# Nanobody designs against a Xanthomonas glyoxalase

Target, glyoxalase from Xanthomonas: MPPGKQLQRTNAISVALNVDDNLEAERVYAALADGGQGQLPIAATFWAERFGVCTDRFGVQWLVNSRYRSP

Starting nanobody, numbered sequentially along the chain: QVQLVESGGGLVQPGRSLRLSCAASGYTLGELSEAWYRQAPGKQRELVASIINGDMIYYADSVKGRFTISRDNGKNTVYLQMNSLKPEDTAVYYCNVGFNQYWGQGTQVTVSS

All structures and changes in binding described here are computed predictions, and none has been checked by experiment.

## CDR1 and CDR2

The first design carries M56->W in CDR2 and is predicted to bind worse than the starting nanobody, which serves as the reference. M56 rests against target Y68, while the mutant has no reliable modelled pose. The rigid indole may be hard to accommodate among these neighbours.

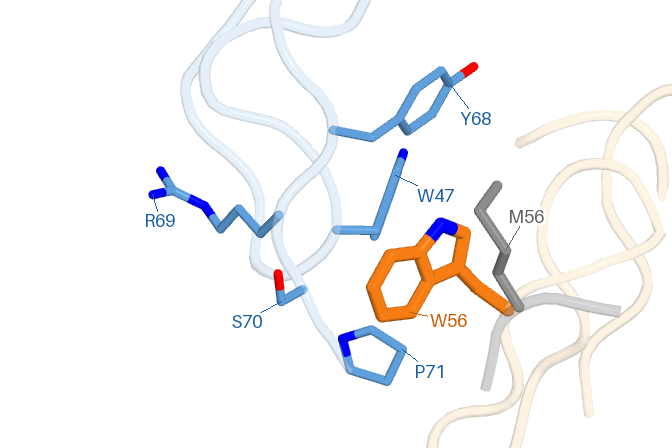
M56->W near target W47, Y68, R69 and P71, with the old side chain in gray, the new one in orange and target residues in blue. Dashes in these pictures mark polar contacts in a single prediction; only those that persist from model to model count as bonds in the text.

With L32->I in CDR1, predicted affinity decreases. L32 makes a hydrophobic contact with target L63, and the mutant cannot be placed with confidence. Isoleucine is just as nonpolar but branches closer to the backbone, so shape probably matters here.

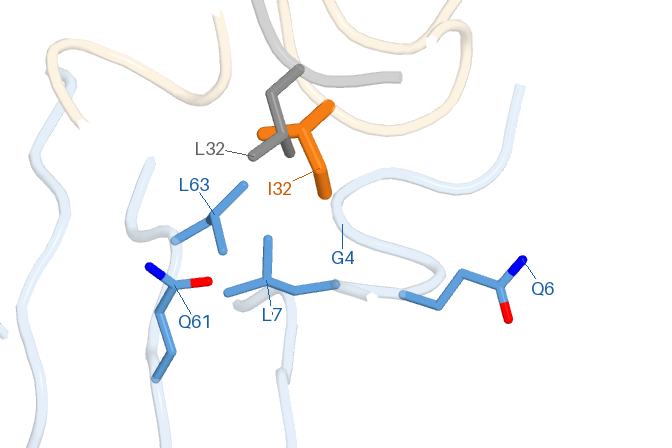
L32->I beside target L7, Q61 and L63.

The CDR2 pair I52->F/Y58->K is predicted to be deleterious. In the reference, I52 touches target W47, while Y58 lies against target F46, W47 and R69 and hydrogen-bonds to the R69 backbone. The mutant's pose is uncertain. Phenylalanine may crowd W47, and lysine replaces an aromatic ring with a positive charge near an arginine, but the two effects cannot be separated.

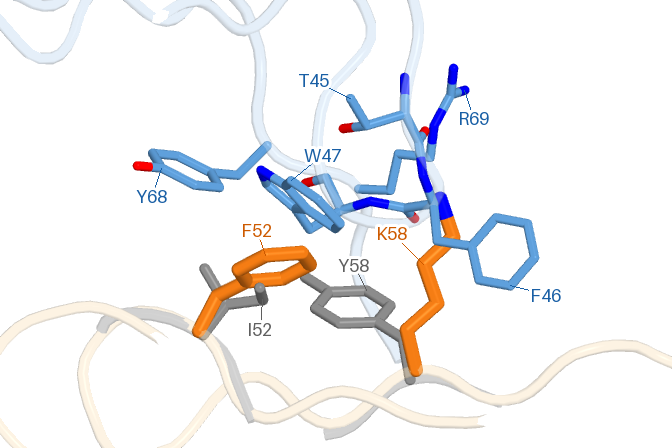
I52->F/Y58->K laid onto the reference pose, with target F46, W47, Y68 and R69.

## CDR3 and the target's strand glutamines

For G98->D in CDR3, the predicted effect is positive. Glycine offers only a backbone hydrogen bond to target Q39. Aspartate keeps it and adds side-chain hydrogen bonds to target Q39 and Q61. A carboxylate is a good acceptor for glutamine amides, which plausibly explains the gain. This design becomes the reference.

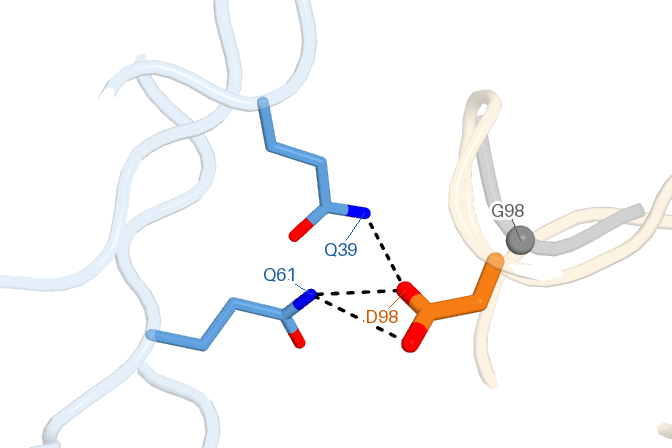
G98->D with target Q39 and Q61.

## The aromatic patch and the neighbouring strands

Adding N53->L/M56->W increases predicted affinity greatly. Binder position 53 trades a hydrogen bond to target Y68 for nonpolar contact with F51 and Y68. Where M56 reached only Y68, W56 spreads over target F46, W47, Y68 and P71 and hydrogen-bonds to the R69 backbone. The pose shifts: binder I52 gains target F46, binder L47 loses it, and binder Y58 gives up both W47 and its bond to R69.

Since M56->W alone was unfavourable, the tryptophan seems to depend on its setting, perhaps on L53, D98 or both. N53->L is not tested alone, so the gain belongs to the pair. Both mutations join D98 in the reference.

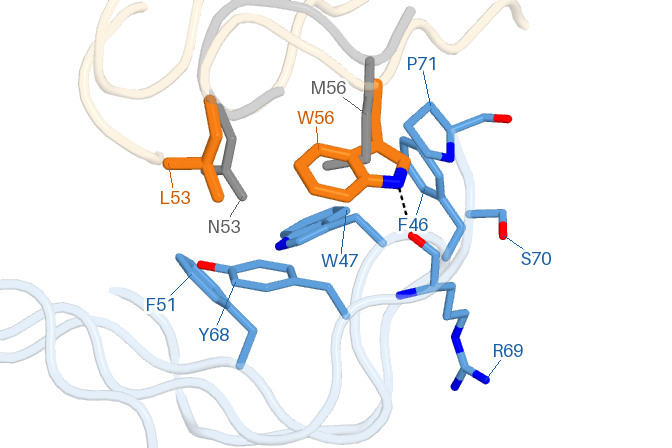
N53->L/M56->W with the old binder laid onto the new pose, among target F46, W47, F51, Y68, R69 and P71.

The design D98->V/N100->M is predicted to bind far worse. No dependable pose emerges, but valine cannot form the side-chain hydrogen bonds that D98 makes with target Q39 and Q61. Binder N100 only grazes target L40, which makes position 98 the likelier cause, although methionine could contribute.

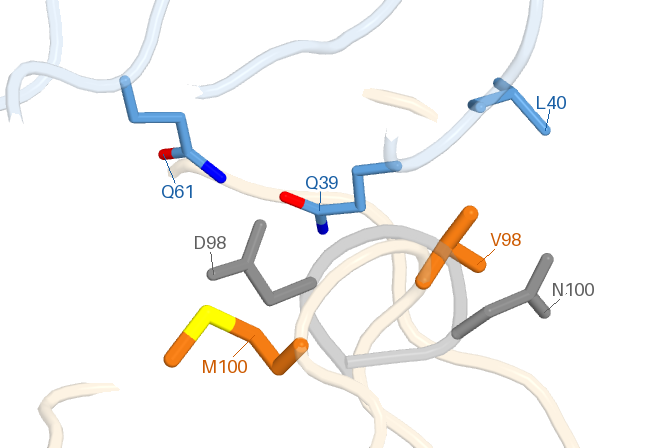
D98->V/N100->M laid onto the reference pose, near target Q39, L40 and Q61.

W56->E/N100->I has a strongly negative predicted effect, and the binding geometry is left unresolved. Glutamate would put a charge where the indole covers target F46, W47, Y68 and P71, a poor match for a largely nonpolar surface. That probably outweighs any change in N100's marginal contact with target L40, though neither mutation is isolated.

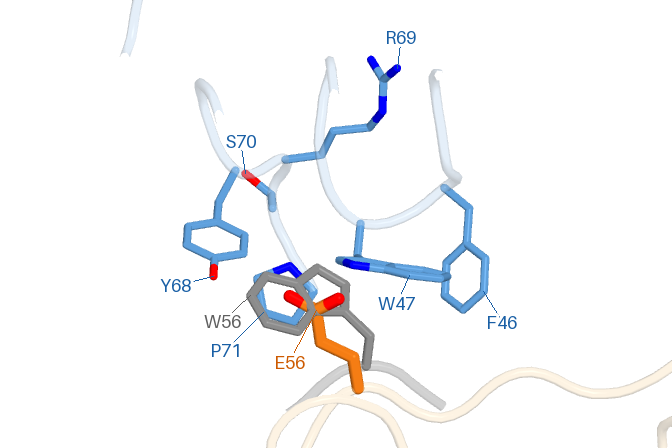
W56->E laid onto the reference pose, facing target F46, W47, Y68 and P71.

Predicted affinity decreases with T28->I/W56->M. Binder position 28 has no persistent target contact before or after. M56 retains target W47 and Y68 but loses F46, P71 and the bond to the R69 backbone, and binder L53 comes away from target F51. Methionine appears to replace only part of the indole's broad surface, and it lacks the ring NH donor.

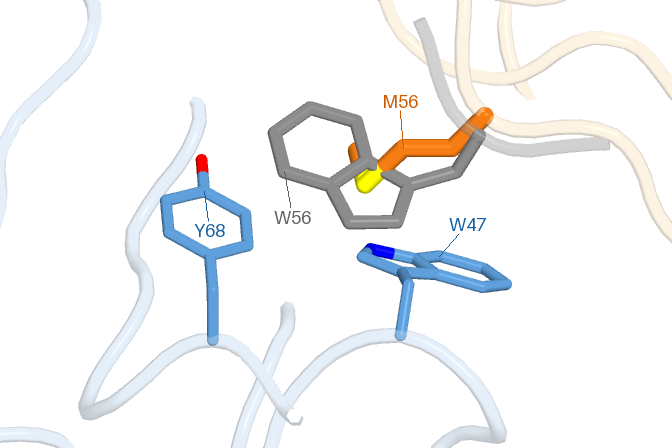
W56->M with the old binder laid onto the new pose, beside target W47 and Y68.

D98->E is predicted to be deleterious. Glutamate preserves the backbone hydrogen bond to target Q39 and the side-chain bond to Q61, but the side-chain bond to Q39 disappears. The charge is unchanged, so the extra methylene probably leaves the carboxylate badly placed to bridge the glutamines.

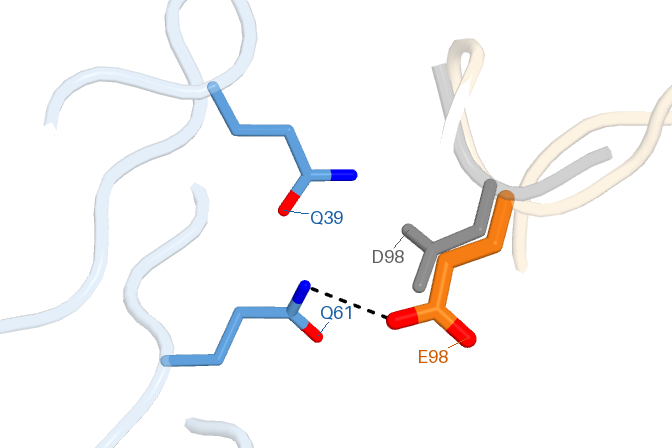
D98->E next to target Q39 and Q61.

Combining W56->M/Y58->F gives a design predicted to bind worse. M56 holds only target Y68, while F58 keeps target F46 and adds W47. In the shifted pose, target R9 gains a contact with binder Y27 and a salt bridge with binder D98, but binder I52 and L53 lose target F46 and F51, respectively. The new interactions apparently do not make up for the thinner packing around position 56.

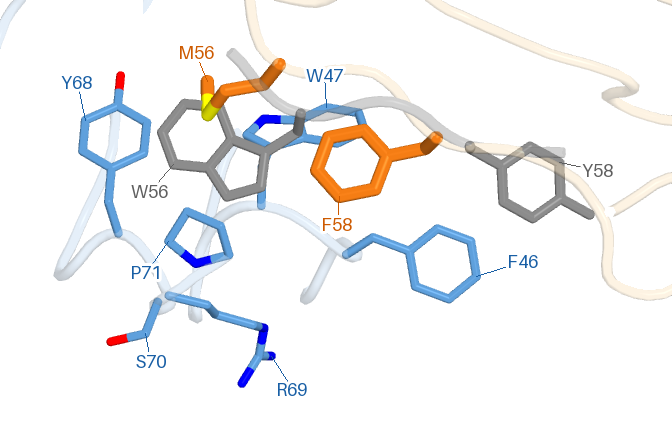
W56->M/Y58->F among target F46, W47, Y68, R69 and P71.

The single mutation W56->L sharply decreases predicted affinity. The mutant has no trustworthy pose, so the explanation rests on what W56 does in the reference. Leucine is likely too small to span target F46, W47, Y68 and P71, and its side chain cannot donate a hydrogen bond. Hydrophobicity alone seems insufficient here.

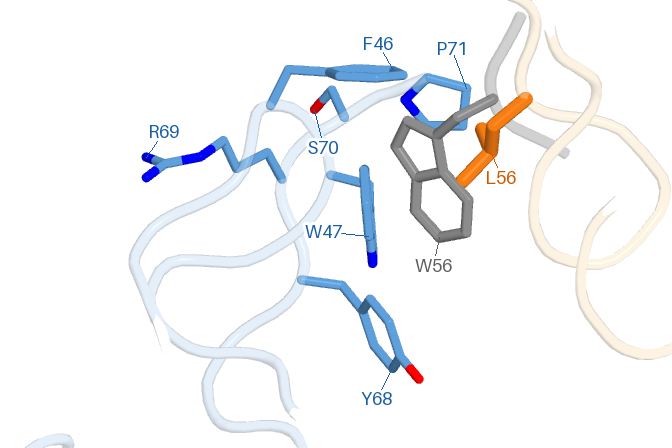
W56->L laid onto the reference pose, with target F46, W47, Y68 and P71.

For W56->T/D98->Y, the predicted effect is large and negative. Threonine offers little surface to the target's aromatic patch, and tyrosine puts a bulky ring where a compact carboxylate meets target Q39 and Q61. Either change could be responsible, and the modelled complex is too uncertain to distinguish them.

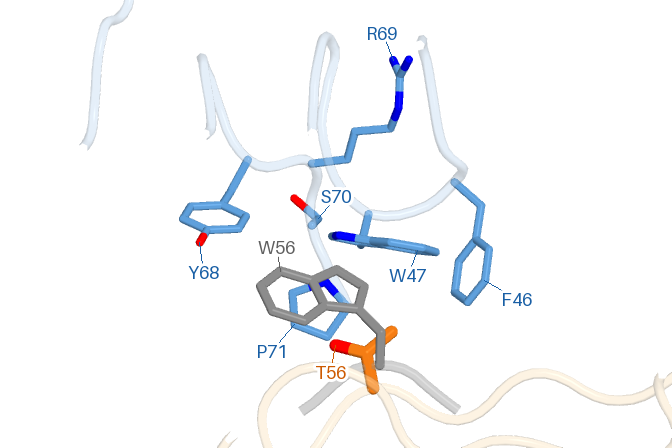
W56->T laid onto the reference pose, near target F46, W47, Y68 and P71.

## CDR3 along the target strands

F99->N is predicted to be strongly deleterious. In the reference, F99 sits on target L40, F51 and V53, and its backbone hydrogen-bonds to Q39. The mutant adopts a different pose, in which N99 bonds to the backbone of target A44 and F46 and touches T45 and W47. This suggests that the phenyl ring anchors CDR3 on the hydrophobic strand surface in a way a small amide cannot.

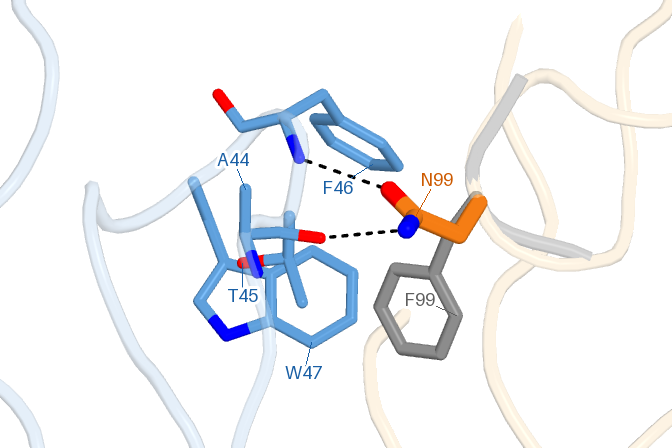
F99->N with the old binder laid onto the new pose, showing target A44, T45, F46 and W47.

With D98->L, the nanobody is predicted to bind much worse. Its placement is unreliable, but leucine has no polar side-chain group to offer target Q39 or Q61. The loss exceeds that with glutamate, which retains some hydrogen bonding, and it supports a role for position 98 in the valine and tyrosine designs.

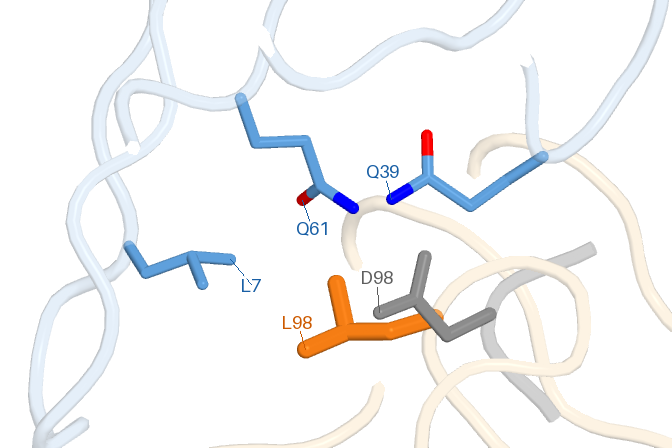
D98->L beside target L7, Q39 and Q61.

Predicted affinity decreases steeply for W56->M/Q101->E, and no convincing pose is found. Besides removing the indole from the aromatic patch, this design adds a charge at binder Q101, which lies against target Q39. The other W56->M designs lose less, so E101 may carry a cost of its own, perhaps through repulsion with binder D98, but it is not tested alone.

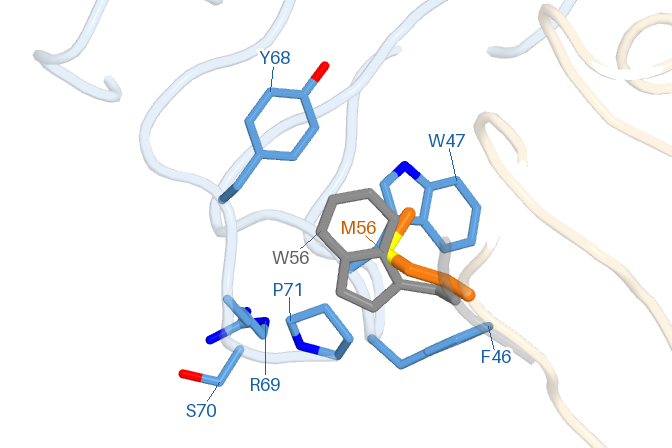
W56->M laid onto the reference pose, among target F46, W47, Y68 and P71.

## The rim of CDR2

D55->G/I57->A has a negative predicted effect. Binder position 55 only brushes target P71 as either residue, and A57 loses the faint contact that I57 has with target F46. These contacts hardly explain the result. A more flexible loop on either side of W56 is one possibility.

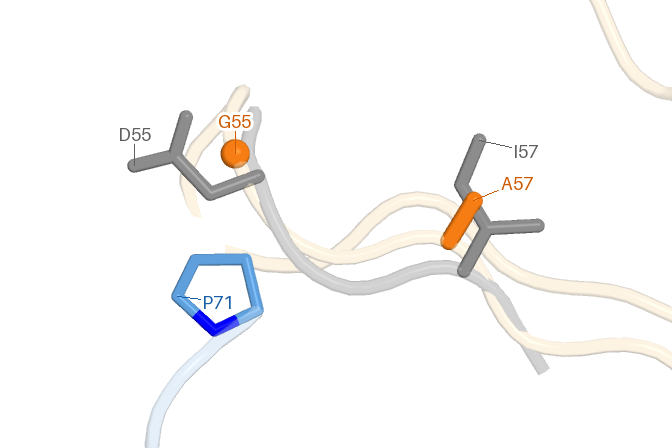
D55->G/I57->A with target P71.

## The interface as a whole

The best design carries N53->L/M56->W/G98->D. It is predicted to bind far better than the starting nanobody, with moderate confidence in the modelled interface.

Final sequence: QVQLVESGGGLVQPGRSLRLSCAASGYTLGELSEAWYRQAPGKQRELVASIILGDWIYYADSVKGRFTISRDNGKNTVYLQMNSLKPEDTAVYYCNVDFNQYWGQGTQVTVSS

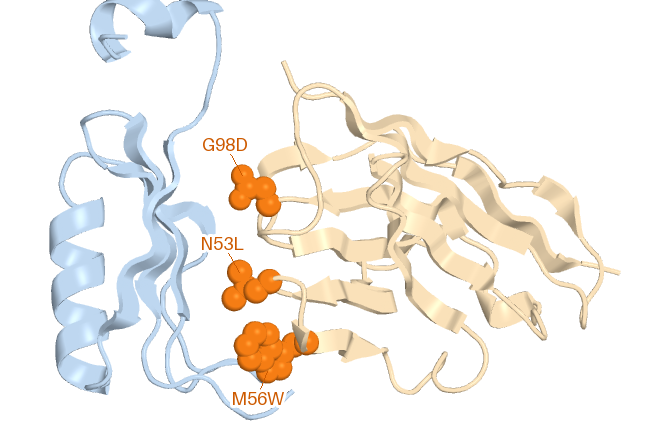
The whole final complex, with the target in pale blue, the binder in pale orange and the side chains that differ from the start as orange spheres.

The predictions favor broad nonpolar coverage of the target's aromatic patch. Binder W56 spans target F46, W47, Y68 and P71 and bonds to the R69 backbone, supported by aliphatic I52 and L53 and aromatic Y58. Tryptophan is favored together with L53 and D98, but not as a lone change to the starting sequence.

On the target strands, the predictions favor a short hydrogen-bond acceptor, D98, between target Q39 and Q61, and a hydrophobic ring, F99, on target L40, F51 and V53. Binder L32 against target L63 and binder Q101 against target Q39 complete the interface.

Once this arrangement is in place, the predictions argue against smaller or charged residues at 56, longer or nonpolar ones at 98, and a small polar one at 99. Even conservative changes, such as L32->I, and trimming the residues that flank W56 can lower predicted affinity.